Biochemist: What is the target, and where does the antibody sit on it?

Structural biologist: It is bacterial ribonuclease Z, possibly just one domain. The site is mostly helices and loops, mixing charged and hydrophobic side chains.

Biochemist: Here is the target sequence: MIVKKGANYTLIKPKAKDFDTFLAEFDALYKGLNQTNLILDLSKITNNSAKNINQLLPMLKQSKLLKKSFIVVAQAINIESISNQITCTPTLLEAKDILEMEMIERDLGF

The starting antibody Fv, numbered sequentially along each chain, is: VH: EVQLQESGPSLVKPSQTLSLTCSVTGDSISILTLSWIRKFPGNKLEYMGYIDYDGETYYHPSLKSRISITRDTSKNQYYLQLNSVTTEDTATYYCARIFRGYWGQGTSVTVSS VL: DIVLTQSPATLSVTPGDSVSLSCRASQSVNRYLHWYQQKSHESPRLLIKYASESVSGIPSRFSGSGSGTDFTLSINSVETEDFGMYFCQQGSGETFTFGGGTKLEIK

Predicted structure:
Amino acid sequence: MIVKKGANYTLIKPKAKDFDTFLAEFDALYKGLNQTNLILDLSKITNNSAKNINQLLPMLKQSKLLKKSFIVVAQAINIESISNQITCTPTLLEAKDILEMEMIERDLGF
Amino acid sequence: EVQLQESGPSLVKPSQTLSLTCSVTGDSISILTLSWIRKFPGNKLEYMGYIDYDGETYYHPSLKSRISITRDTSKNQYYLQLNSVTTEDTATYYCARIFRGYWGQGTSVTVSS
Amino acid sequence: DIVLTQSPATLSVTPGDSVSLSCRASQSVNRYLHWYQQKSHESPRLLIKYASESVSGIPSRFSGSGSGTDFTLSINSVETEDFGMYFCQQGSGETFTFGGGTKLEIK
Repeated sequence: MIVKKGANYTLIKPKAKDFDTFLAEFDALYKGLNQTNLILDLSKITNNSAKNINQLLPMLKQSKLLKKSFIVVAQAINIESISNQITCTPTLLEAKDILEMEMIERDLGF
Repeated sequence: EVQLQESGPSLVKPSQTLSLTCSVTGDSISILTLSWIRKFPGNKLEYMGYIDYDGETYYHPSLKSRISITRDTSKNQYYLQLNSVTTEDTATYYCARIFRGYWGQGTSVTVSS
Repeated sequence: DIVLTQSPATLSVTPGDSVSLSCRASQSVNRYLHWYQQKSHESPRLLIKYASESVSGIPSRFSGSGSGTDFTLSINSVETEDFGMYFCQQGSGETFTFGGGTKLEIK
């Protein structure tokens, strides 16, 4: 698992191509990462089903309670089946833009 | 809110380097993700590339050998450089915050001998 | 690159008419399709994002629909200020592309 620091976030890139392997590794590291905004770049995972992505919901809810962004990059089929609480976008560029907007909204008290 | 304004030469000779500046002004300016787009005669739009707020760049593959996008964050300025221009580079050039739908006014550049 | 084909190229209408503008993608762009208006000597103005989401400050007569490869911009009761060029733009991949545009002109 690759962990990189950006300007205002920590970028997570799985080395594994399987979602279950990624999830097990990420779950083990999450508590050490949840004090930062997170972008999970899952674009290389081969089985990004809505069911799989929805398993991130407990950690996403915890990050929201800590006032930190949790954004998923994936080109998943059946976007309609992903929980509307999960921010999922097709590119890292758009994920960074969404993060900027969420940070501005928090700074303004929304 | 921020405002975007393109500036630079309106006429450039073939084989020279086109250099444009996007100046950012307004309230509480932060480091931006900034795109460059051009509009050819005949209304064809081409996405040229970006520099994100981490300083990482992307260039359209057709321009990759000739294009450079840079910035000076202390001046709130972003730069486009296009080397070895030809008459086919004649266009109106825009800087934009593409995901916000905010574009500058555009600057018209003619490449002619 | 993903090709966006807009039709018709020109649409001549009388103010008060309702119109639909088409954008077709060469492959699925899911809902990552956006609509812009550009009047003469002006910058492009974002009208609709993500196929159908409204944009603040845009009149409600503008609406969008579609997903995947087929998208429509609808203008209910065209007003005189609506004449100009309309472009679709896709953002589903690293390279953004634009349609060739539809010119909305007075009949």

Structural biologist: Every structure and binding effect we discuss is computed, and none is measured in a laboratory.

Biochemist: The first candidate is light-chain G91T, in CDR-L3. What happens?

Structural biologist: The glycine only grazes target P90 and T91. Computed binding goes up, so the replacement is kept. Threonine also brushes target E94, and may fill a small gap.

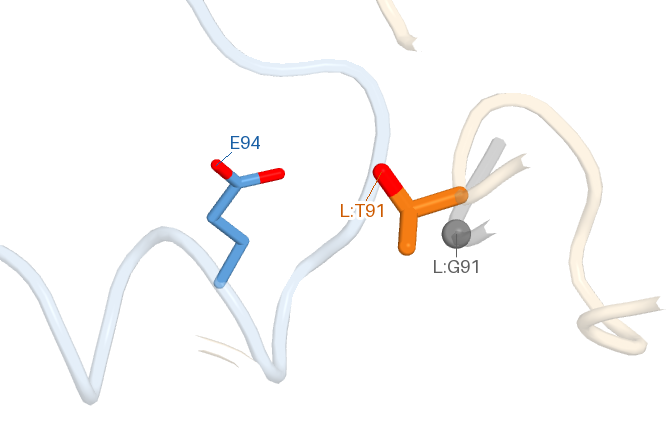
Light-chain G91T near target E94, with the old side chain gray, the new one orange and target residues blue. Only one of the repeated predictions is pictured each time, with dashes for its possible hydrogen bonds; only those that persist from model to model count as bonds in the text.

Biochemist: What about heavy-chain L32P + light-chain Y32L + light-chain S92R?

Structural biologist: Heavy-chain L32 skims target E100, light-chain Y32 rests against target I79 and P90, and the light-chain S92 backbone hydrogen-bonds to target Q75. This is a far poorer predicted binder than the best design so far. No reliable complex emerges, and the blame cannot be assigned to one replacement.

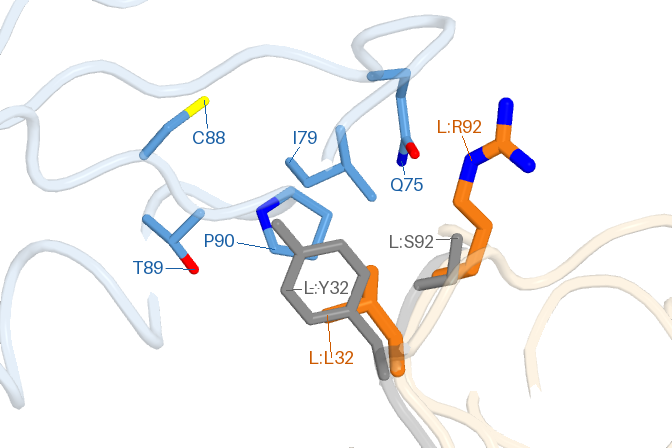
Light-chain Y32L + S92R laid onto the earlier design's pose, with target Q75, I79 and P90.

Biochemist: And heavy-chain Y53E + heavy-chain R97A + light-chain Y50Q?

Structural biologist: Heavy-chain Y53 lies against target Y9 and K96, hydrogen-bonding to the lysine's backbone. Heavy-chain R97 forms a salt bridge with target E100, while light-chain Y50 touches and hydrogen-bonds to target E94. Computed binding goes down sharply, leaving the pose uncertain. Disturbing these separate attachments together probably costs too much.

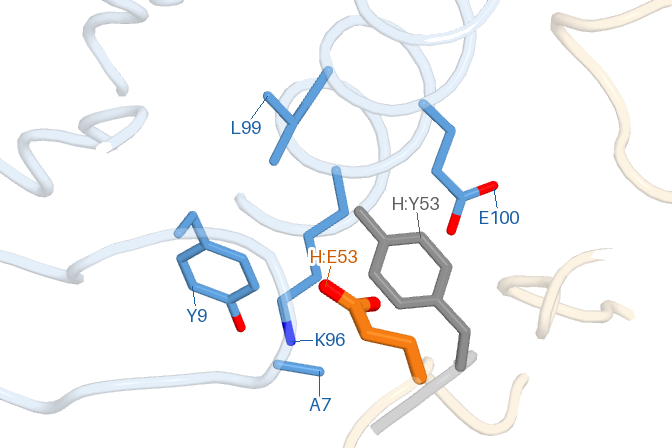
Heavy-chain Y53E beside target Y9, K96 and E100.

Biochemist: How does heavy-chain F99N fare?

Structural biologist: This CDR-H3 phenylalanine lies across target L93, E94 and D97. The replacement is expected to hurt badly. Its new contacts are unclear, but a small polar amide probably cannot cover that helix surface as the ring does.

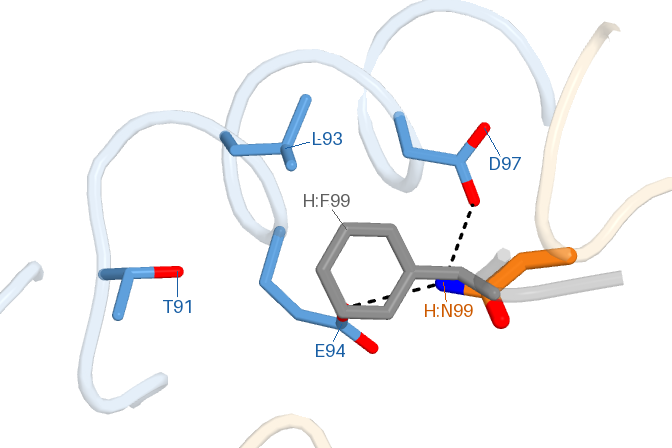
Heavy-chain F99N with target L93, E94 and D97.

Biochemist: Take heavy-chain D52E + light-chain Y32E + light-chain S92M.

Structural biologist: Heavy-chain D52 sits against target K96 in a salt bridge. Light-chain Y32 covers target I79 and P90, and light-chain S92 has its backbone bond to target Q75. The candidate is much less likely to bind, by the model, and has no dependable placement. Putting a charge beside hydrophobic residues could be responsible, though the other replacements may contribute.

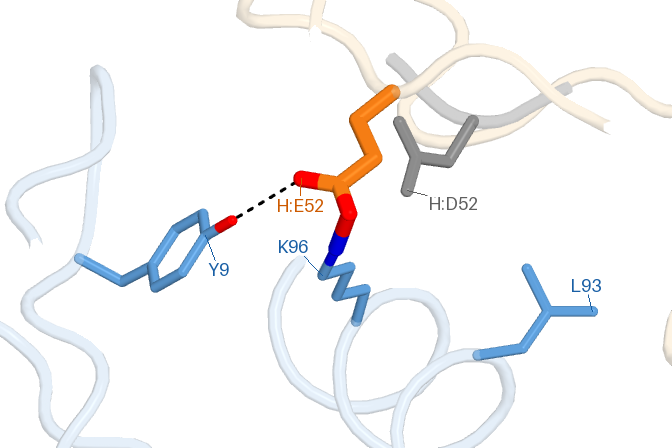
Heavy-chain D52E near target Y9, L93 and K96.

Biochemist: What comes of heavy-chain F99Y + heavy-chain R100N + light-chain Y32H?

Structural biologist: Heavy-chain F99 covers the helix around target L93, and light-chain Y32 meets target I79 and P90. Heavy-chain R100 makes salt bridges with target D97 and E100, bonds to the former's backbone and leans on target M101. This combination is predicted to bind far more weakly, with no trustworthy pose. Asparagine lacks arginine's reach and charge, which plausibly matters at an acidic patch, but its effect is not isolated.

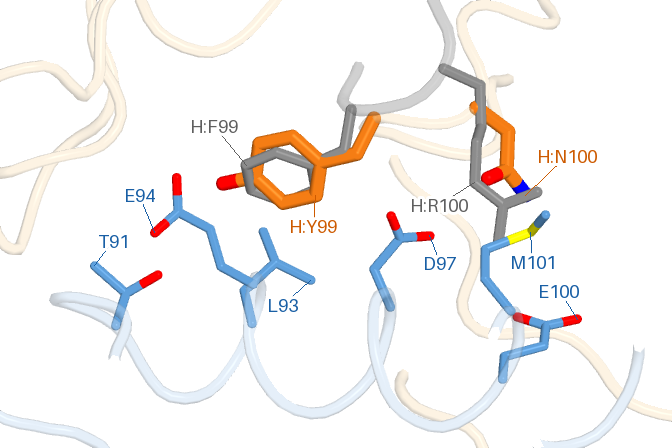
Heavy-chain F99Y + R100N with target L93, D97, E100 and M101.

Biochemist: What does light-chain T91L do?

Structural biologist: The threonine lightly touches target P90, T91 and E94. With leucine, computed binding goes down steeply and the arrangement becomes uncertain. The space may be too tight or too polar for a larger hydrophobic group.

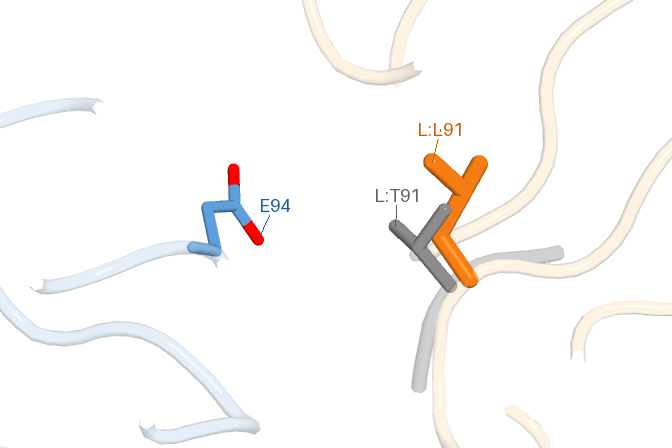
Light-chain T91L beside target E94.

Biochemist: And light-chain T91H?

Structural biologist: It gives up the same glancing threonine contacts, and is a poorer predicted binder than the best design so far. Histidine does hydrogen-bond to target E94. That may explain why it suffers less than leucine, without repaying the cost of its bulk.

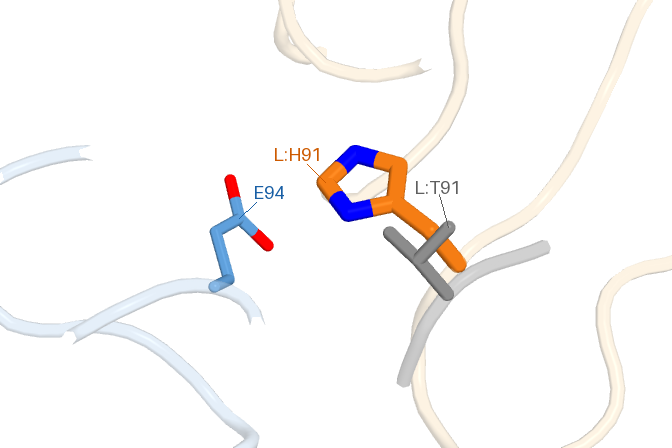
Light-chain T91H beside target E94.

Biochemist: What about light-chain Y32Q alone?

Structural biologist: This CDR-L1 tyrosine presses against target I79 and P90. Glutamine is expected to hurt greatly. The model settles on no clear complex, but a flexible amide seems a poor substitute for a flat ring against proline and isoleucine.

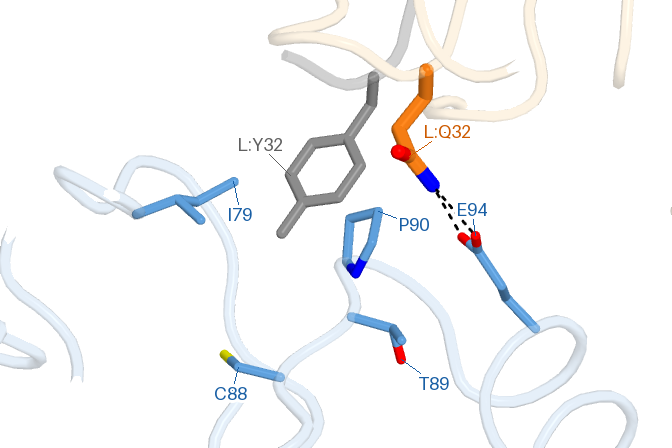
Light-chain Y32Q with target I79, C88 and P90.

Biochemist: How about heavy-chain I31G, in CDR-H1?

Structural biologist: The isoleucine just reaches target E100. Predicted binding is about unchanged, and the replacement is not kept. Glycine still grazes that glutamate, although light-chain S92 loses its backbone bond to target Q75. The isoleucine side chain apparently contributes little.

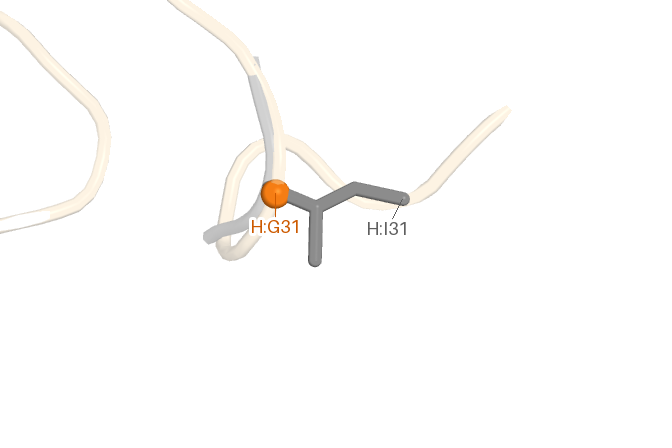
Heavy-chain I31G, with no target residue close enough to be drawn.

Biochemist: And light-chain N30S?

Structural biologist: This CDR-L1 asparagine rests on target I79. Computed binding stays roughly level, so asparagine remains. The shorter serine only brushes that isoleucine, suggesting that close contact from this position is dispensable.

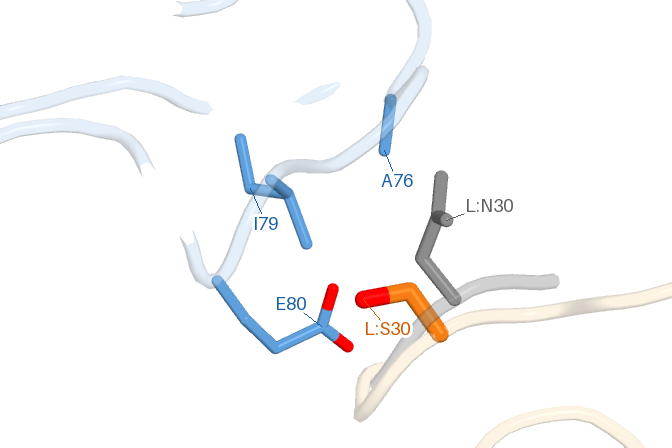
Light-chain N30S near target A76, I79 and E80.

Biochemist: What happens with heavy-chain F99K?

Structural biologist: The ring being replaced spans target L93, E94 and D97. By the model, this candidate is far less likely to bind, and its pose is unresolved. Lysine could in principle pair with those acids, but its result and asparagine's suggest that broad nonpolar contact matters more here.

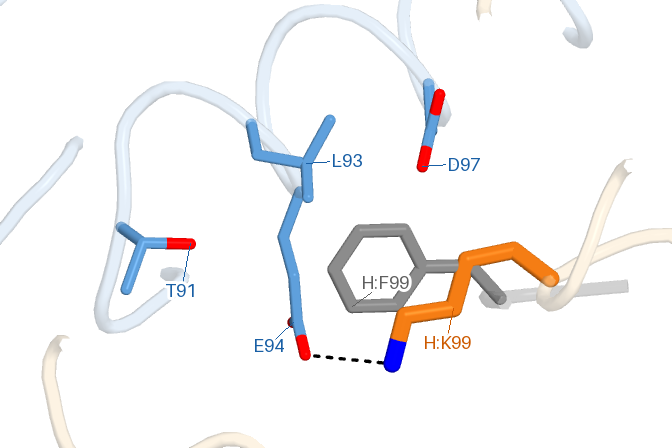
Heavy-chain F99K with target L93, E94 and D97.

Biochemist: How does light-chain Y32V compare?

Structural biologist: It removes the tyrosine lying on target I79 and P90, and is predicted to bind much more weakly. No convincing pose results. Since both valine and glutamine fare badly, the ring's reach and shape probably count for more than hydrophobicity alone.

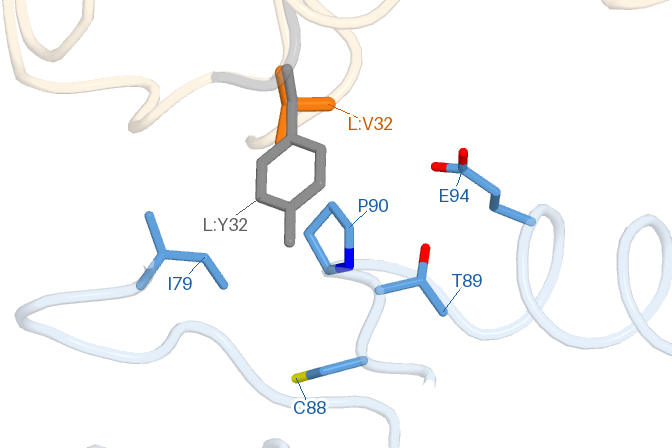
Light-chain Y32V laid onto the earlier design's pose, with target I79, C88 and P90.

Biochemist: What about light-chain S92Y?

Structural biologist: This CDR-L3 serine hydrogen-bonds to target Q75 through its backbone. Tyrosine is expected to help, and joins light-chain T91 in the best design so far. The backbone bond survives, while the ring settles against target Q75 and P90. That added contact is the likely gain.

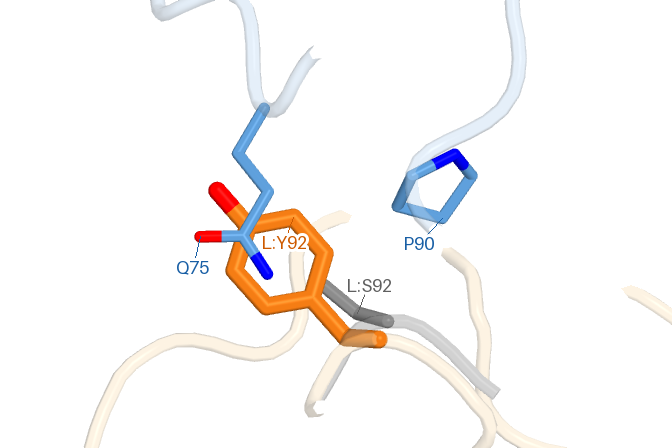
Light-chain S92Y with target Q75 and P90.

Biochemist: And light-chain T91Y on that background?

Structural biologist: The threonine now skims only target P90 and T91. Tyrosine makes a far poorer predicted binder, with no reliable placement. As with leucine and histidine, crowding is a plausible cause, and threonine stays.

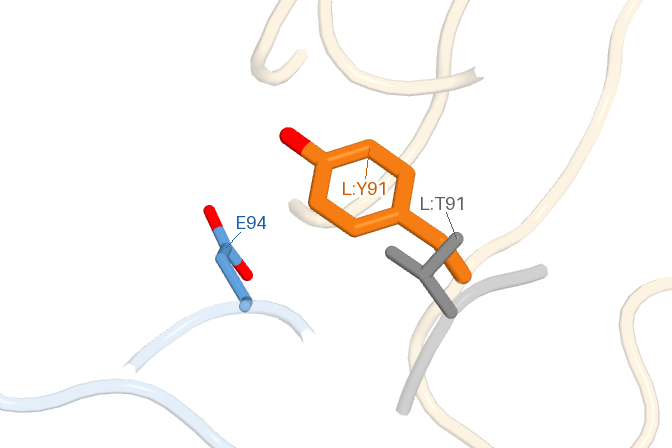
Light-chain T91Y beside target E94.

Biochemist: What comes of heavy-chain L34I + light-chain G93S + light-chain T95P?

Structural biologist: Light-chain G93 grazes target Q75 and T91, and the other two have no consistent target contact. The candidate is predicted to bind more tightly, so all three are kept. The serine brushes only target Q75, and the isoleucine and proline still make no steady contact. Heavy-chain D52 stops packing against target K96, heavy-chain Y53 stops packing against target Y9, and heavy-chain R97 loses its salt bridge to target E100. These contacts do not explain the gain. Proline might stiffen CDR-L3, but no single replacement can be credited.

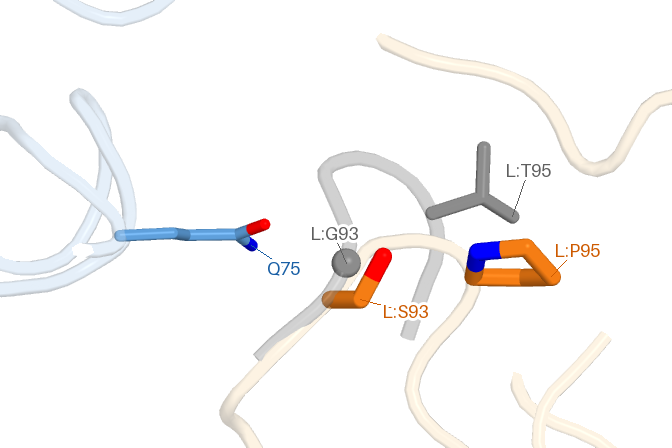
Light-chain G93S + T95P near target Q75.

Biochemist: Which design is best overall?

Structural biologist: That one, a far better predicted binder than the start. It carries heavy-chain L34I and light-chain G91T + S92Y + G93S + T95P: VH: EVQLQESGPSLVKPSQTLSLTCSVTGDSISILTISWIRKFPGNKLEYMGYIDYDGETYYHPSLKSRISITRDTSKNQYYLQLNSVTTEDTATYYCARIFRGYWGQGTSVTVSS VL: DIVLTQSPATLSVTPGDSVSLSCRASQSVNRYLHWYQQKSHESPRLLIKYASESVSGIPSRFSGSGSGTDFTLSINSVETEDFGMYFCQQTYSEPFTFGGGTKLEIK

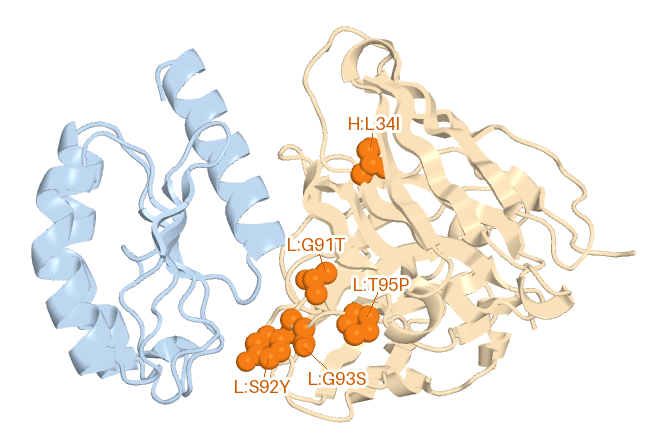
The whole final complex, with the target pale blue, the binder pale orange and side chains that differ from the start as orange spheres.

Biochemist: So what does this target want from a binder?

Structural biologist: The predictions most clearly favor keeping two aromatic rings. Heavy-chain F99 covers target L93, E94 and D97. Light-chain Y32, in the final design, lies against target P90 and E94 and hydrogen-bonds to the backbone of target C88. Heavy-chain Y50 and light-chain F96 also meet target L93, though neither is varied.

Around them, the modelled charges are complementary. Heavy-chain R100 pairs with target D97 and E100, heavy-chain D52 and D54 with target K96, and heavy-chain E56 with target K4. Heavy-chain Y53 and light-chain Y50 add packing and hydrogen bonds. None of these is replaced alone, so their individual worth is less certain.

In light-chain CDR-L3, the predictions favor a compact threonine at 91 and a tyrosine at 92, with S93 and P95 supported only together with heavy-chain I34. They argue against bulk at light-chain 91, even when it brings a hydrogen bond, and against trading the rings at heavy-chain 99 or light-chain 32 for small or flexible side chains.